Tuning a minibinder against a type II secretion system protein

The binder covered an exposed β-strand edge, and the side chains flanking it, on a type II secretion system protein from a Candidatus Saccharibacteria bacterium. All structures and effects on binding described here were computed, not measured.

Target sequence: MRTKFLKFRQAGDTIVEVMASITVLGLAMGAAYGLSNRSFNTAVHTHDRIEALSLAAGQIEFLKDRGLKNTIGTLPSGQFCFNDSNGSTMGVSSCQAYRGSIYNIVISYSANVFTVRTTWIAGGSGDQKQLTLFYKPPS

Starting binder, 78 residues: GVFIAEITDEDGDIVAVVLITDDPGDGDGALSEEDRDLVRDVLEQMADQDPDLPPPPLPDDATQAEVEAIIADFLASL

In silico complex, binder last:
């Protein structure tokens, strides 16, 4: 069963609320569903994934705002991220170590889909981790 | 390992996909068969949105970058 996360989509209109619900449900329900993915079983890494998802979802909220104001066309054609204090776009160099965090956030746009890529280095192991959120704005 | 999920609006339309990868490398390495199977399953579920669009094939040696491109392109076509 792959899509039961879909039942929470009607609880709210924001990507952040939906993703927070999916993250909590996925962690709570994953052992019951027997996921083969080892990242699901690593509780010590859950905090940085929730934080990464929160940052990525925050970027999506700025994209939604641009869609509502019909200003998506003003976004950079290359890679960028949003300054969360004012919603302006920043170049890629300002998106590394985003706001002094361990996360790098890069948004790109192609074929009506935004790709929000959040990457970081896991403490202890030094492994690079990635969370990618693909967002299709309403047409 | 990967975690992948789709997000829909209240009408049932897919508006987002999340992909979490523990060891993406530089996108040059092939995903494990287990990880590819998880992605393939979600692509098949996404295809239920439009019976005229078959799920895109996922190559046996698909890398992280190829998987991301396939997901983005398929989401765009829905």

The binder's second strand ran antiparallel to that edge, with V15, V17, L19 and T21 making backbone hydrogen bonds to target K136, F134, T132 and Q130. Binder D22 formed salt bridges with target R49 and K129, and the binder's second helix lay over target F134. Each trial was compared with the parent sequence, the best design up to that point.

Trial 1 made L19F in the second strand, where leucine's backbone paired with target T132. The predicted outcome for engagement of the target was a loss. Phenylalanine kept the pairing and the pose shifted, but the contacts did not explain the decline.

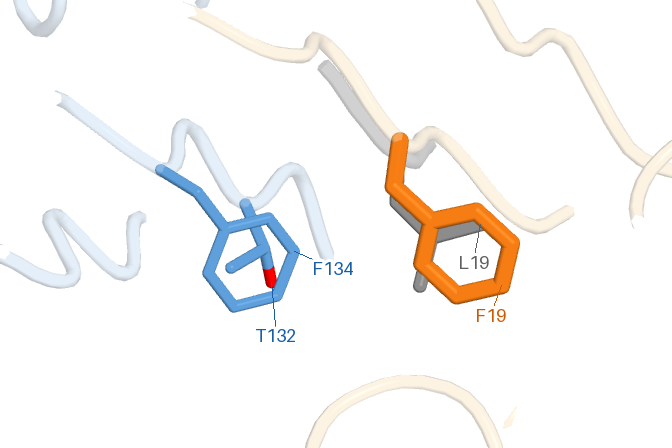
L19F beside target T132 and F134, with the old side chain gray, the new one orange and target residues blue. In every panel, a dashed line is a polar contact in that particular model; some don't hold up in repeat predictions, and the text doesn't count them.

Trial 2 made T21V farther along the strand, where threonine's backbone paired with target Q130. In the prediction, this binder outperformed the parent sequence and replaced it. The pairing survived a shift in pose: binder D22 settled against target K129, D23 paired with target Q128, and Q64 hydrogen-bonded to target Q130, while E68 lost its bond to target T132. Valine's strong preference for strands may have steadied this end of the sheet.

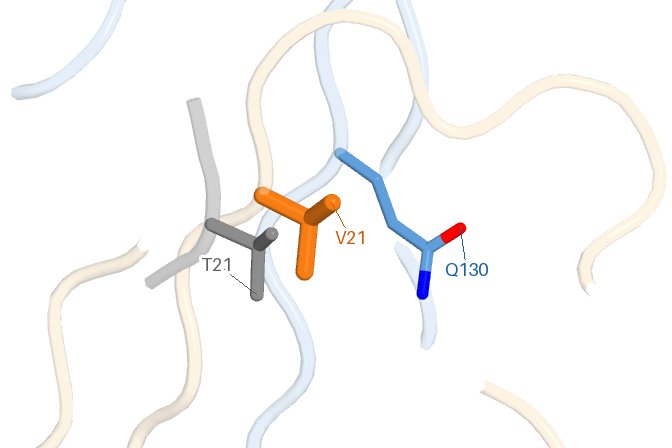
T21V beside target Q130.

Trial 3 introduced I4E at a first-strand position with no steady target contact. In silico, the mutation lowered affinity sharply. Glutamate found no partner, the binder moved, and its V17 and L19 lost their packing against target F134. Replacing a hydrophobic side chain with a charge may have disturbed the binder's own fold.

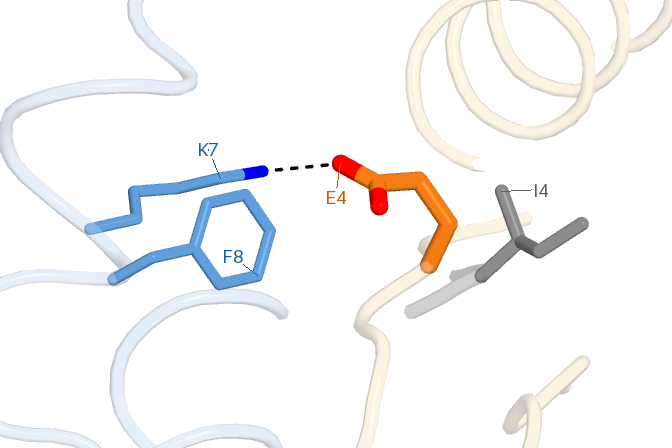
I4E near target K7 and F8, with the old binder laid onto the new pose.

Trial 4 combined G25Y, at a loop glycine that grazed target Q128, with V42Y, at a first-helix valine without a lasting target contact. This variant was predicted to be a much weaker binder than the parent sequence. Y25 held nothing on the target, Y42 met target F5 in an altered pose, and binder V21 lost its pairing with target Q130. The added bulk probably displaced the strand, though neither mutation was tested alone.

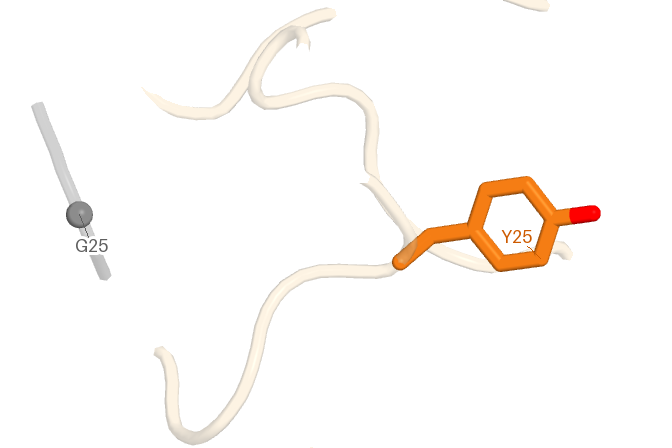
G25Y, with the old binder laid onto the new pose and no target residue close enough to draw.

Trial 5 made D22Q, neutralizing the aspartate that bridged to target R49 and K129. Once it was introduced, modelled binding became far weaker, and the binder could not be placed reliably. Glutamine is longer and cannot form salt bridges, which suggests that this basic patch needed a negative charge.

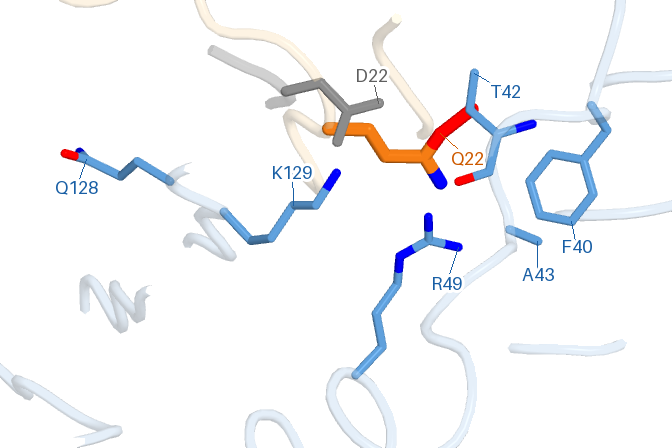
D22Q among target F40, R49, Q128 and K129.

Trial 6 made V21Q at the valine paired with target Q130. The computed outcome was a large loss in binding. Glutamine kept the backbone bond, but the pose moved and neighboring D22 lost both its packing and its salt bridge with target K129. A flexible side chain without β-branching probably held the strand less firmly.

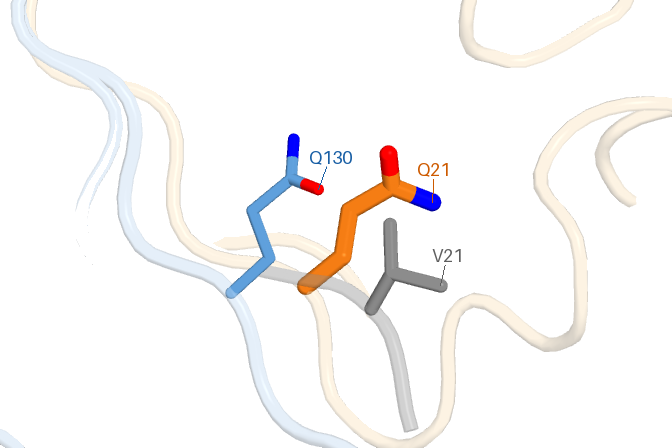
V21Q beside target Q130.

Trial 7 made V17L, where valine both paired with the backbone of target F134 and rested against its side chain. The modelled binder fell far short of the parent sequence, with no dependable pose. Leucine is only one carbon larger but branches farther out, so the space beside F134 may have been too tight for it.

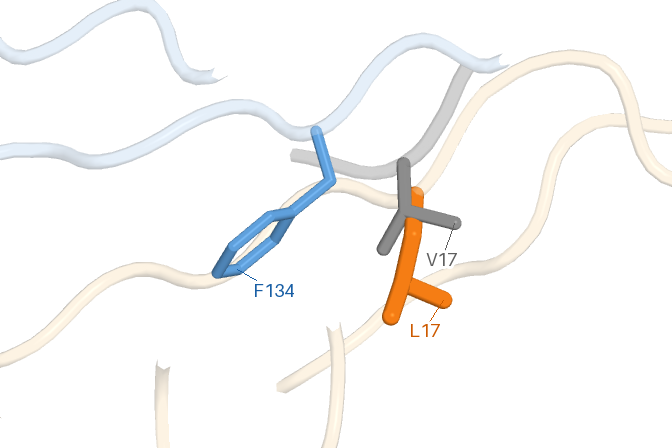
V17L beside target F134.

Trial 8 made I7L in the first strand, where isoleucine just brushed target L133. In silico, the mutation lowered affinity. Leucine reached target L25, M29 and L35, and binder A16 met target Y135, while L19 came away from target F134. The new hydrophobic contacts may not have repaid the loss of a strand-favoring side chain.

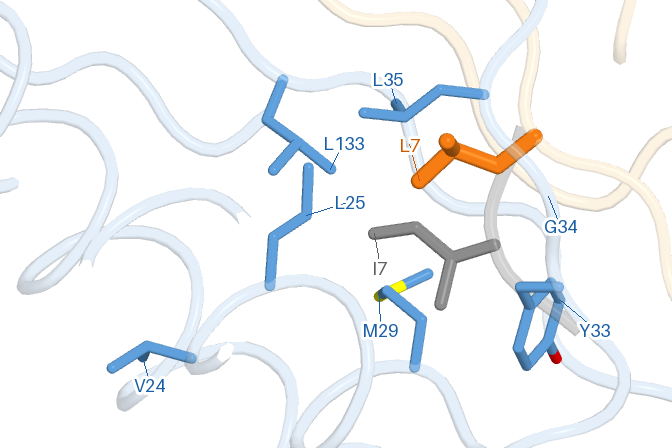
I7L among target L25, M29, L35 and L133.

Trial 9 paired I7F with V17L, changing the isoleucine near target L133 and the valine against target F134. The variant was predicted to bind far more weakly than the parent sequence, and its placement was uncertain. V17L had done the same alone, so the effect of I7F could not be read.

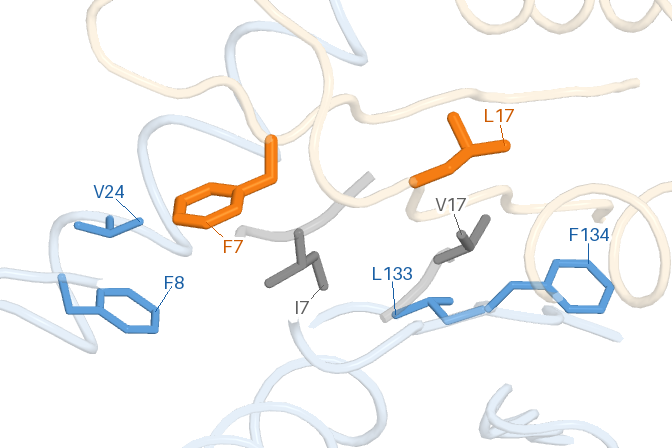
I7F and V17L with target F8, V24, L133 and F134.

Trial 10 made V21P at the position whose backbone bonded to target Q130. With proline introduced, the design became a far weaker binder in the prediction, and no convincing complex emerged. Proline lacks the amide hydrogen used in strand pairing and fits sheets poorly, so it probably broke the shared edge.

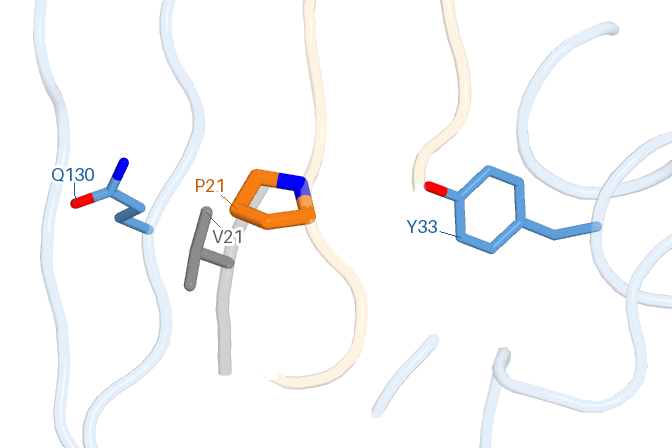
V21P with target Y33 and Q130.

Trial 11 made I71A in the second helix, where isoleucine leaned on target F134. The predicted result for engagement was a severe loss, leaving no reliable pose. Alanine likely opened a cavity beside the aromatic ring and may also have loosened the helix against the binder's own sheet.

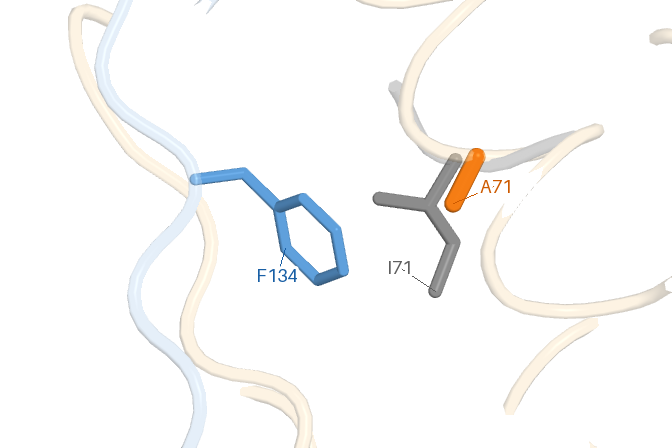
I71A beside target F134, with the variant laid onto the earlier design's pose.

Trial 12 made E68Y in the same helix, where glutamate formed a salt bridge with target R117, hydrogen-bonded to Q130 and touched F134. When modelled, this binder badly underperformed the parent sequence and could not be positioned with confidence. Tyrosine gave up the charge pairing, and its ring probably crowded the site.

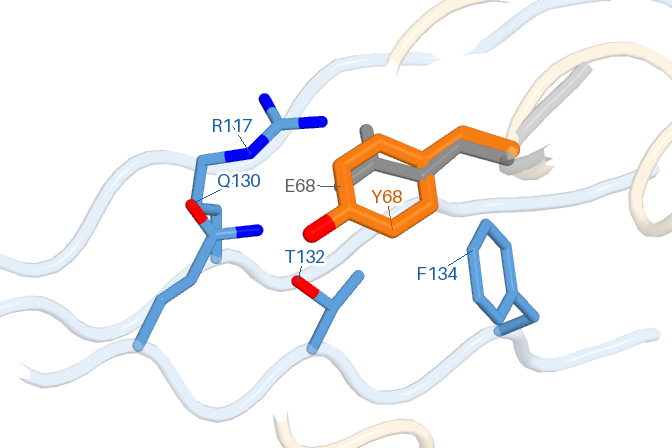
E68Y among target R117, Q130, T132 and F134, with the variant laid onto the earlier design's pose.

Trial 13 made A5L at a first-strand alanine with no consistent target contact. The calculation indicated lower affinity. Leucine reached target F8 and binder V18 met target L53, but in the shifted pose V17 and L19 no longer packed against target F134. The larger side chain seemed to trade central packing for contacts elsewhere.

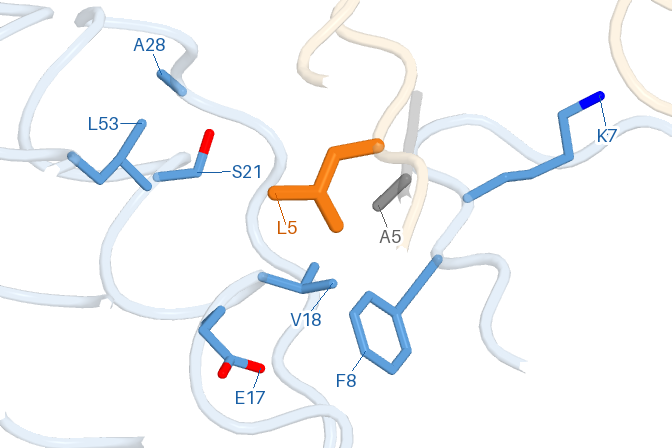
A5L with target residues including K7, F8 and L53.

Trial 14 made L38F in the first helix, where leucine had no regular contact with the target. The variant was predicted to be a much weaker binder than the parent sequence. Phenylalanine made no steady contact either, yet the pose changed, separating binder V21 from target Q130 and D22 from target K129. Extra bulk within the binder may have distorted its binding strand.

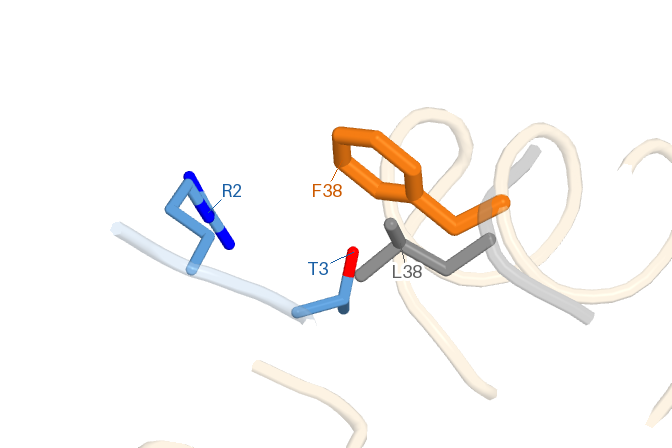
L38F near target R2 and T3, with the old binder laid onto the new pose.

Trial 15 made E6Q at a first-strand glutamate that lacked a steady partner on the target. With the mutation in place, predicted binding became weaker. Glutamine only skimmed target G34 and L35, and binder D22 lost its packing against target K129. These small changes offered no clear explanation.

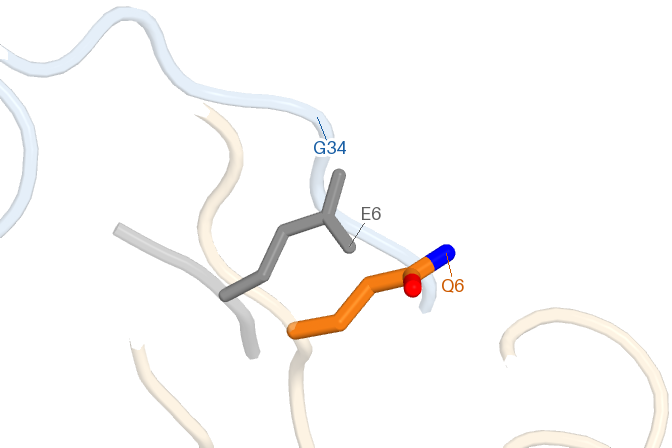
E6Q beside target G34.

Trial 16 made F3D early in the first strand, where phenylalanine had no persistent target contact. The predicted outcome was an improvement, and F3D joined T21V in the parent sequence. The pose shifted and aspartate formed a salt bridge with target R49, although binder L19 lost its packing on target F134. Another carboxylate at the basic patch already engaged by binder D22 plausibly outweighed that loss.

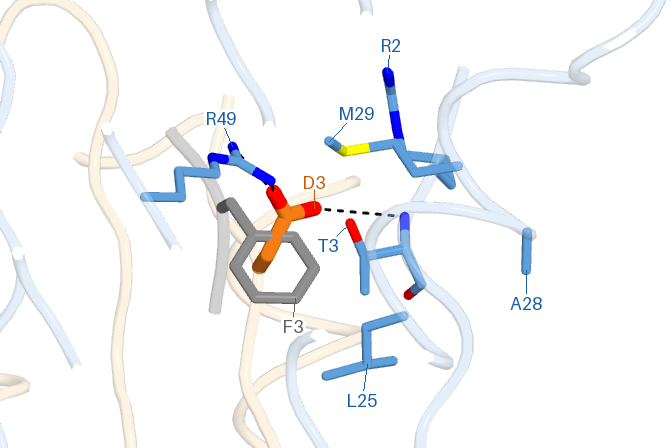
F3D with target residues including R2, L25, M29 and R49.

Trial 17 combined L19F and D23N, at strand and loop positions whose backbones paired with target T132 and Q128, respectively. The modelled binder outperformed the parent sequence, and both mutations were carried forward. Both pairings persisted, and N23 also lay against target D127. Binder E6 gained contact with target S36 and L75 with target Y135, while A76 left target A111. Asparagine may have relieved repulsion from D127, but D23N was never tried alone, and L19F had fared worse only in a different background, so the gain belonged to the pair.

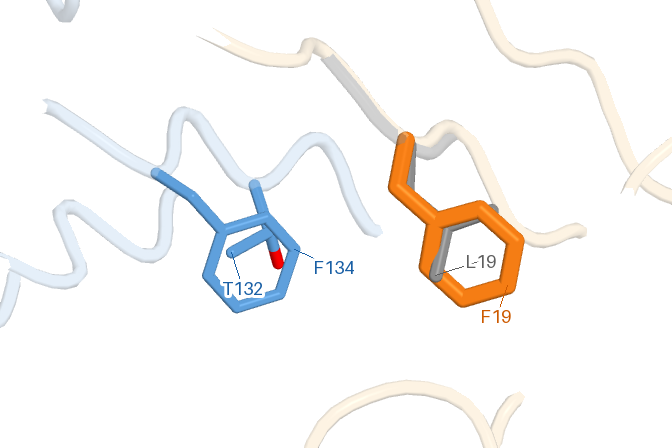
L19F beside target T132 and F134, with the old binder laid onto the new pose.

Trial 18 made Q64K in the second helix, where glutamine hydrogen-bonded to target Q130. In silico, affinity fell, and the parent sequence stood. Lysine found no stable partner, and binder L75 lost target Y135, though E68 regained target T132 and A76 regained target A111. The neutral amide probably suited Q130 better than a long, charged side chain did.

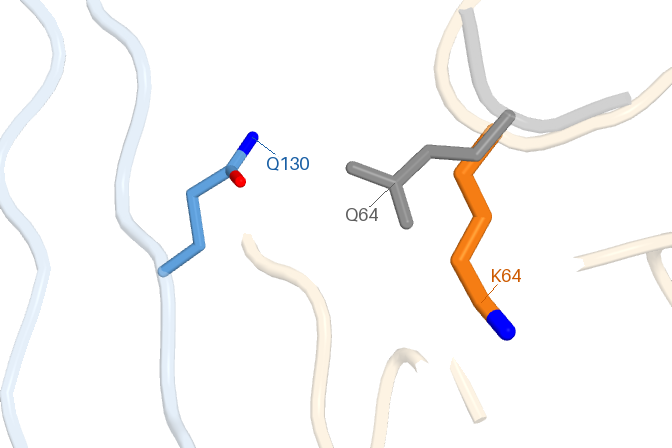
Q64K beside target Q130.

The best design overall carried F3D, L19F, T21V and D23N. It was predicted to bind far better than the starting design, with a confidently modelled interface.

Final sequence: GVDIAEITDEDGDIVAVVFIVDNPGDGDGALSEEDRDLVRDVLEQMADQDPDLPPPPLPDDATQAEVEAIIADFLASL

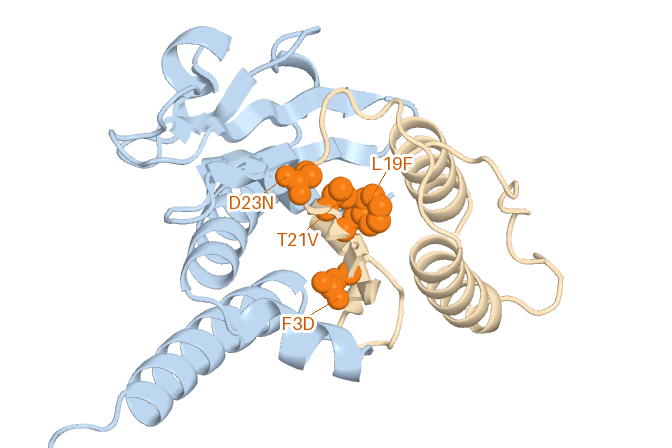
The whole final complex, with the target pale blue, the binder pale orange and the side chains that differ from the start as orange spheres.

The predictions favored a binder that extended the target's sheet, pairing positions 15, 17, 19, 21 and 23 with the edge from target K136 to Q128. Valine did best among the residues tried at 17 and 21, and F19 with N23 was favored as a combination. Target F134 called for a close hydrophobic cover from binder V17, I71, A72 and L75, while V18 and I20 covered target F40 and L131 on the sheet's other face. Around that core, the preferred binder residues were acids at 3 and 22 for the target's R49 and K129 patch, glutamate at 68 for target R117, and glutamine at 64 for target Q130.

The predictions disfavored proline or glutamine at binder position 21, leucine at 7 or 17, a small residue at 71, and removal of the acids at 6, 22 or 68. They also went against a charge at 4 and extra bulk at 5 or 38, even though those positions had no steady target contact when mutated. New hydrophobic contacts were no guarantee of better predicted binding, particularly when the strand pairing or the cover over target F134 suffered.